User: Which surface does this antibody Fv cover on its target, a bacterial DUF2922 domain-containing protein?

Target: MFMVIIKWKDGTSSSMNLSIQHAPANPTEEDFKDLLTMTKAVVDTALNDGSFPGRSKKDLDTIEIITTSAN

Starting Fv: VH: QVQLVESGPALVKPTQTLTLTCSFSGFSLTSPYIRVSWIRQPPGKALEWLALINWDDEKYYSSSLKTRLTISKDTSKSQVVLTMTNMDPVDTATYYCARMYFPYYQGQLLVDLWGRGTLVTVSS VL: QPVLTQPPSASGTPGQRVTISCSGSSSNLGYSYVSWYQQVPGTAPKLLIYGNDQRPSGVPDRFSGSKSATSASLAISGLQSEDEADYYCAAFKYSDEPHLVFGGGTKLTVL

Expert: It covers a helical face running from about Asp31 to Asn48, the adjoining Asp49, and a loop from Ser19 to Pro24. Numbering is sequential along each chain, not an antibody scheme. All structures and binding effects here are computed rather than measured.

User: With the starting Fv as the baseline, what does heavy-chain P32G with light-chain G30S/S95P do?

Expert: It is expected to reduce affinity. Heavy-chain Pro32 rests against target Thr45, Asn48 and Asp49, whereas glycine offers only a backbone hydrogen bond to Asn48. Light-chain Ser30 gains a hydrogen bond to target Asp31, but the new proline loses the backbone bond to Asp34. The baseline stays, as it does unless a variant improves on it.

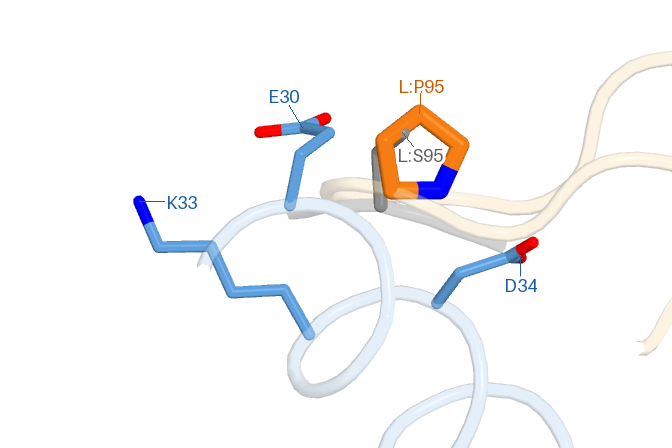
Light-chain S95P near target Lys33 and Asp34, with the old side chain gray, the new one orange and target residues blue. In every panel, a dashed line is a polar contact in that particular model; only those that persist from model to model count as bonds in the text.

User: What about light-chain Y33F/Y94P?

Expert: The pair is computed to be unfavorable. Lacking a hydroxyl, light-chain Phe33 loses the hydrogen bonds to the target backbone at Ser19 and Gln21. Light-chain Pro94 still meets target Asp34 and Thr37 but gives up the hydrophobic Met38.

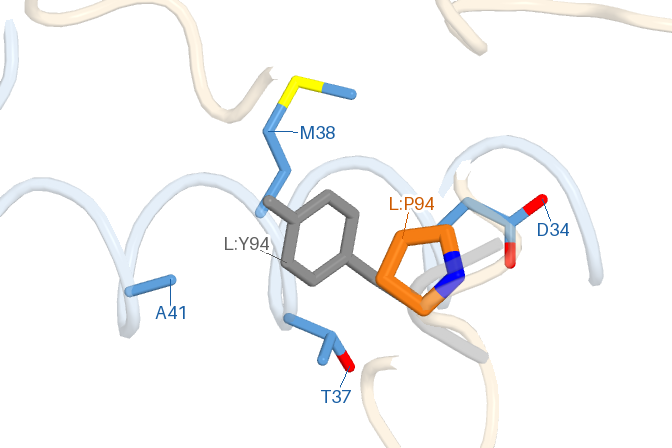
Light-chain Y94P beside target Asp34, Thr37 and Met38.

User: And heavy-chain Y105D with light-chain G30Y?

Expert: This variant is predicted to be beneficial and becomes the baseline. Heavy-chain Asp105 keeps the backbone pairing with target Ser19 and adds another hydrogen bond to it. Light-chain Tyr30 lays a ring against target His22, Ala23 and Pro24, a loop that glycine only grazes. Either substitution could be responsible.

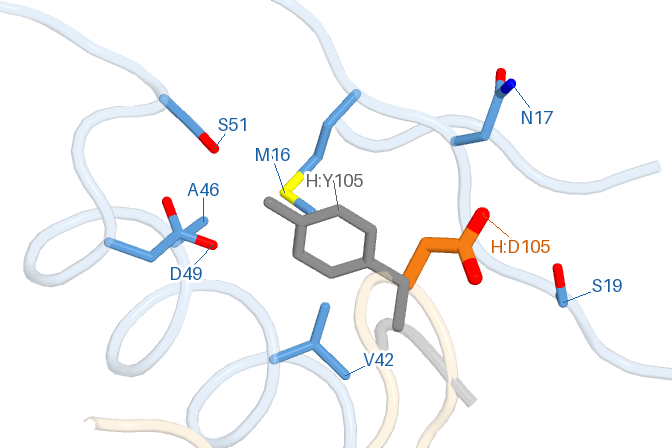
Heavy-chain Y105D with target Met16, Asn17 and Ser19.

User: How does heavy-chain N54D/W55Y fare?

Expert: It is predicted to be deleterious. Heavy-chain Tyr55 adds hydrogen bonds to target Asp44 and Asn48, while heavy-chain Asp54 makes no lasting contact. However, heavy-chain Asp56 now lies near target Asp44, so repulsion between acids may outweigh the new bonds.

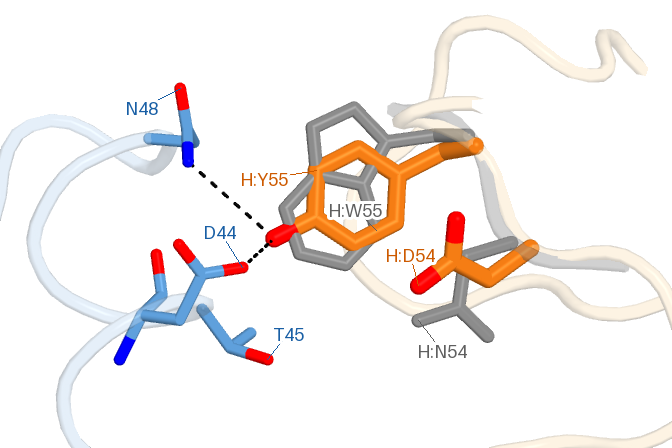
Heavy-chain N54D/W55Y near target Asp44, Thr45 and Asn48.

User: What happens with light-chain N28K/Y30F/Y94H?

Expert: These are expected to reduce affinity sharply. Light-chain Phe30 leaves target His22 and Ala23 for Asp31, light-chain His94 loses target Ala41, and the lysine finds no steady partner. Poorer packing on both loop and helix may contribute.

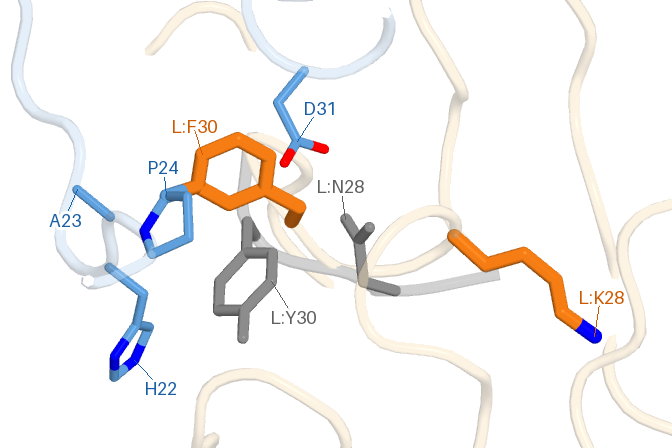
Light-chain N28K/Y30F with target His22, Ala23, Pro24 and Asp31.

User: And heavy-chain Y104K with light-chain D96S?

Expert: This is expected to enhance affinity, and both substitutions are carried forward. In CDR-H3, heavy-chain Tyr104 leans on target Met16, whereas lysine forms a salt bridge with Asp49 and a hydrogen bond to Ser51. Light-chain position 96 has no stable contact either way, so the charge pair is the likelier cause, though it is not isolated.

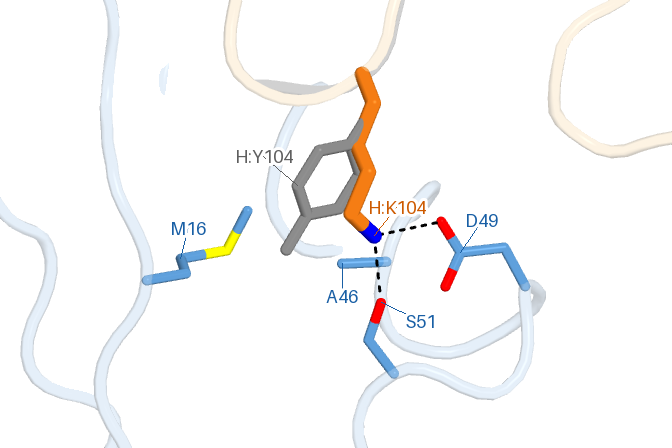
Heavy-chain Y104K among target Met16, Asp49 and Ser51.

User: What about heavy-chain W55Y/P103I with light-chain Y30G?

Expert: The combination is computed to be favorable and becomes the baseline. Heavy-chain Tyr55, now without the neighboring N54D, hydrogen-bonds to target Asn48. Heavy-chain Ile103 has no steady contact, but the adjacent Lys104 settles against target Met16, Thr45 and Ala46, perhaps because CDR-H3 shifts. Restoring light-chain Gly30 gives up packing on target Ala23 and Pro24.

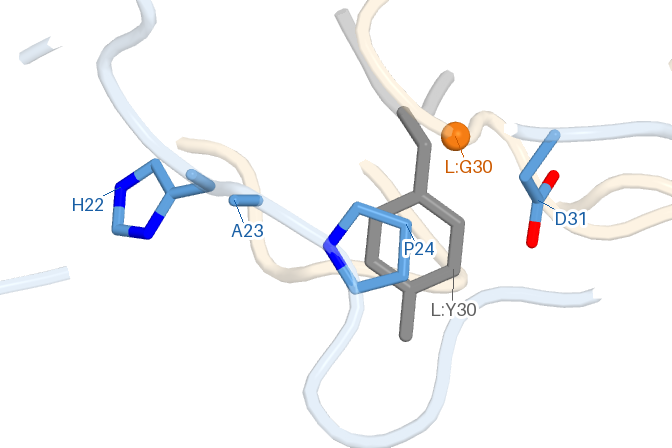
Light-chain Y30G beside target His22, Ala23 and Pro24.

User: How about heavy-chain Y33R/F102R with light-chain Y94H?

Expert: That is predicted to be strongly deleterious. Heavy-chain Arg33 forms a salt bridge with target Asp49 but loses the tyrosine's packing. Heavy-chain Arg102 abandons target Ala41 and Val42, a nonpolar patch probably ill suited to a charge, and light-chain His94 loses target Asp34.

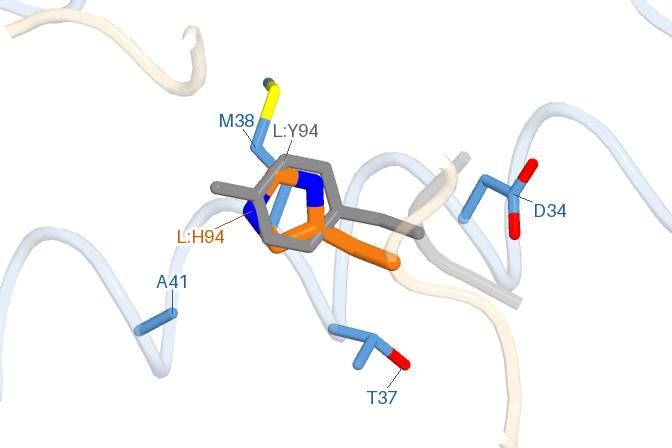
Light-chain Y94H with target Asp34, Thr37 and Met38.

User: And heavy-chain F102S with light-chain Y33F?

Expert: This is expected to reduce affinity. Serine is too small to replace the ring against target Ala41, Val42 and Thr45, and heavy-chain Lys104 loses its packing too. Light-chain Phe33 retains only contact with target Gln21.

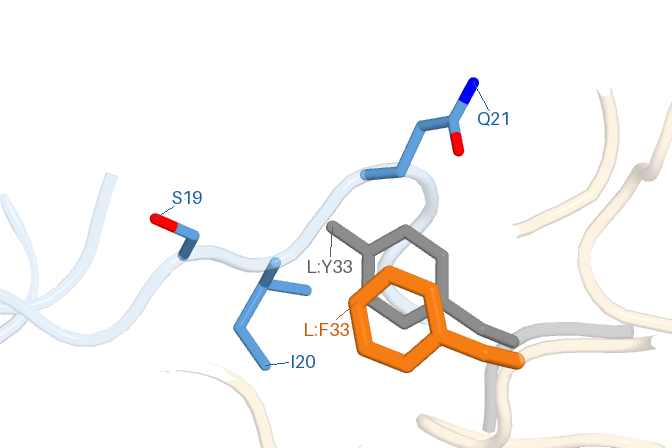
Light-chain Y33F beside target Ser19, Ile20 and Gln21.

User: What does heavy-chain D105E/G107K with light-chain N28S do?

Expert: It is computed to be highly unfavorable. Heavy-chain Glu105 loses the backbone pairing with target Ser19. Heavy-chain Lys107 bonds to that backbone instead, but presses on target Leu18, Met38 and Val42, where its bulk may displace CDR-H3. Light-chain Ser28 loses only a faint contact with target Asp31.

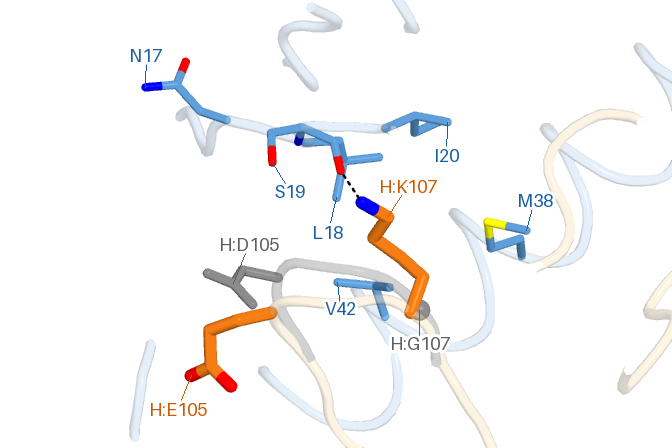
Heavy-chain D105E/G107K with target Leu18, Ser19, Met38 and Val42.

User: What about heavy-chain F102E/Q106Y with light-chain G30N?

Expert: The variant is predicted to be deleterious. Heavy-chain Glu102 hydrogen-bonds to target Thr45 but leaves Ala41 and Val42, and heavy-chain Lys104 again loses packing. New contacts from the tyrosine to target Ser19, and from the asparagine to Pro24 and Asp31, apparently fail to compensate.

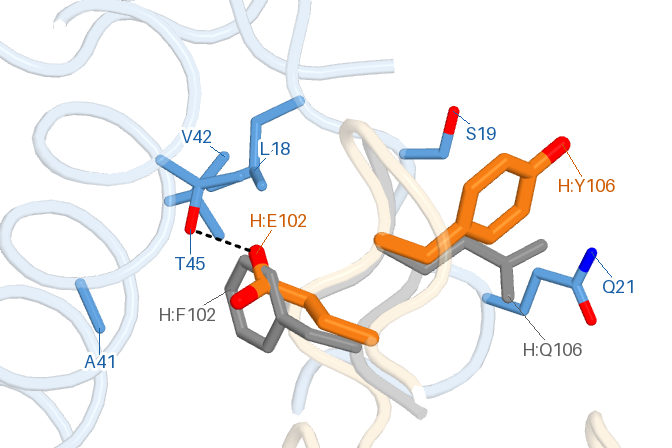
Heavy-chain F102E/Q106Y near target Ser19, Ala41, Val42 and Thr45.

User: And heavy-chain Y55F with light-chain G51N?

Expert: Together they are predicted to be neutral, so the baseline stands. Heavy-chain Phe55 stays against target Asn48 without the hydrogen bond, suggesting that the hydroxyl matters little. Light-chain Asn51 makes no steady contact, and its neighbor Asn52 loses a bond to target Gln21.

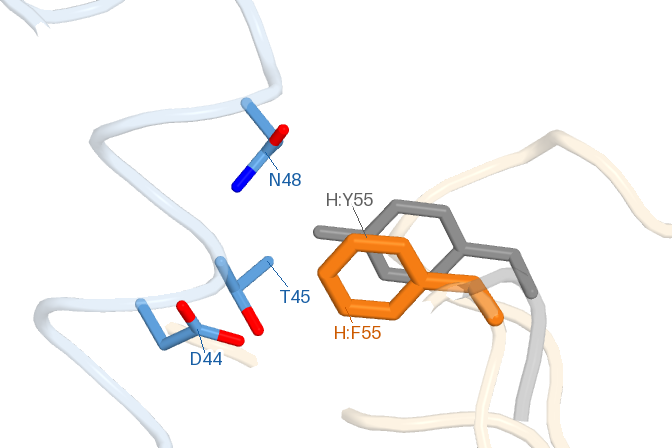
Heavy-chain Y55F with target Asp44, Thr45 and Asn48.

User: How does heavy-chain R35K with light-chain Y33G/S95D fare?

Expert: Affinity is expected to stay about the same, and the variant is not kept. Light-chain Gly33 loses all of the tyrosine's contacts with target Ser19, Ile20 and Gln21, and the lysine loses a glancing one with Thr45. Light-chain Asp95 gains a backbone hydrogen bond to target Asp34. The contacts do not readily explain this tolerance, which cautions against blaming light-chain Y33F for earlier losses.

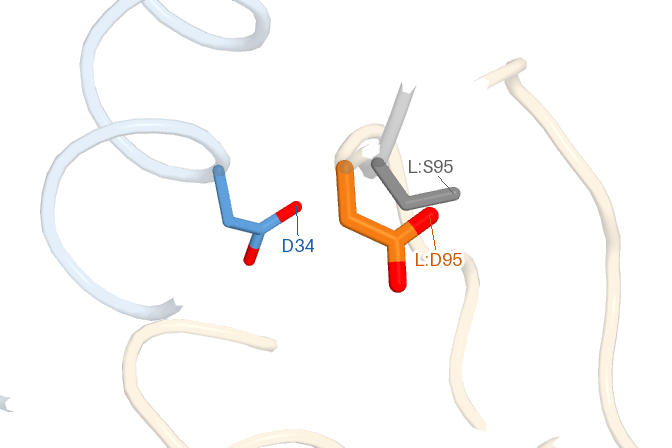
Light-chain S95D beside target Asp34.

User: What about heavy-chain Y55H with light-chain G51F?

Expert: This pair is computed to be unfavorable. Histidine touches target Asn48 without hydrogen-bonding, phenylalanine finds no partner, and light-chain Asn52 releases target Gln21. The neutral variant at these positions shows the same changes, so the contacts leave the difference unexplained.

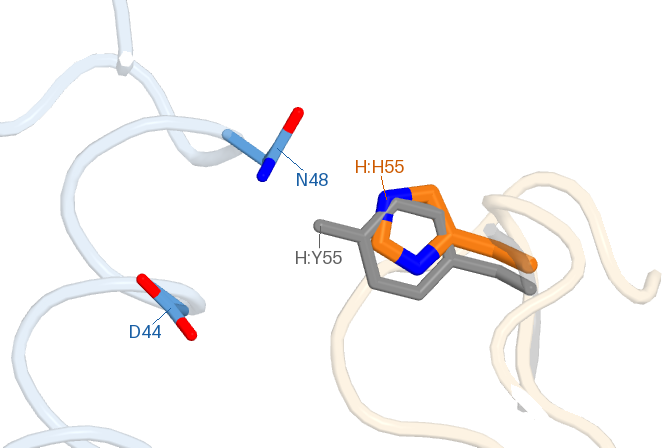
Heavy-chain Y55H near target Asp44 and Asn48.

User: And heavy-chain F102P with light-chain Y31F?

Expert: They are expected to reduce affinity. Proline keeps target Thr45 but not Ala41 or Val42, and heavy-chain Lys104 comes away from target Met16 and Thr45. Light-chain Phe31 preserves most of the tyrosine's contacts, losing target Phe2.

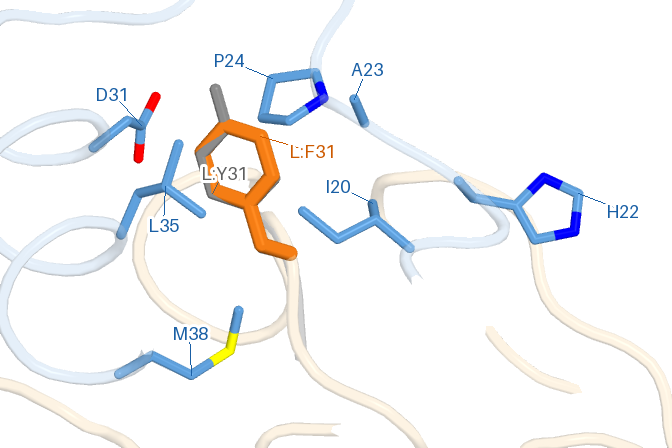
Light-chain Y31F among target Ile20, Ala23, Pro24, Asp31 and Leu35.

User: What does heavy-chain G107M with light-chain Y94Q/P98N do?

Expert: It is predicted to be markedly deleterious. Heavy-chain Met107 adds hydrophobic contacts with target Leu18, Ile20, Met38 and Val42, while light-chain Gln94 loses target Met38 and light-chain Asn98 no longer brushes target Thr37. Crowding by methionine or loss of the tyrosine ring could be the cause.

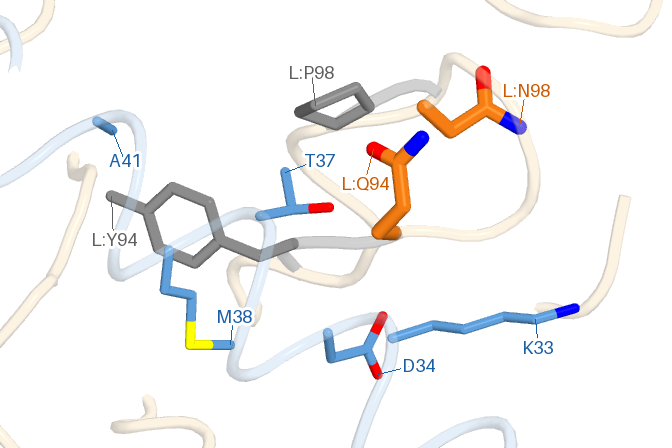
Light-chain Y94Q/P98N with target Asp34, Thr37 and Met38.

User: Which design is best overall?

Expert: The baseline carrying heavy-chain W55Y/P103I/Y104K/Y105D and light-chain D96S. It is computed to be far more favorable than the start, with a confidently predicted interface.

Its sequence: VH: QVQLVESGPALVKPTQTLTLTCSFSGFSLTSPYIRVSWIRQPPGKALEWLALINYDDEKYYSSSLKTRLTISKDTSKSQVVLTMTNMDPVDTATYYCARMYFIKDQGQLLVDLWGRGTLVTVSS VL: QPVLTQPPSASGTPGQRVTISCSGSSSNLGYSYVSWYQQVPGTAPKLLIYGNDQRPSGVPDRFSGSKSATSASLAISGLQSEDEADYYCAAFKYSSEPHLVFGGGTKLTVL

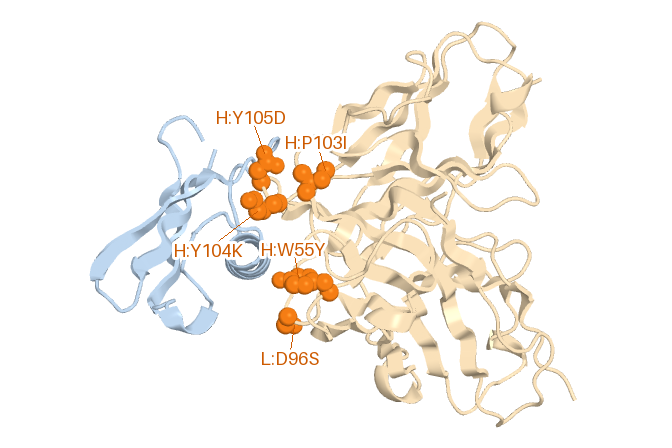
The final complex, with the target pale blue, the binder pale orange and side chains that differ from the start as orange spheres.

User: So what does this target want from a binder?

Expert: The predictions favor aromatic rings along the helix: heavy-chain Phe102 on target Ala41, Val42 and Thr45, and light-chain Tyr94 on target Asp34, Thr37 and Met38. Every variant replacing either fares worse, although each includes other substitutions. At the helix end, they favor heavy-chain Lys104 and Tyr33 engaging target Asp49, and tyrosine or phenylalanine at heavy-chain position 55 against target Asn48.

The favored design also pairs the backbone of heavy-chain Asp105 with target Ser19, seats light-chain Tyr31 between the target's loop and helix, and bridges light-chain Lys93 to target Asp34. Light-chain Tyr33 appears more negotiable. The predictions argue against long side chains replacing heavy-chain Gly107, even when they add contacts, and more tentatively against extra acidic residues near target Asp44.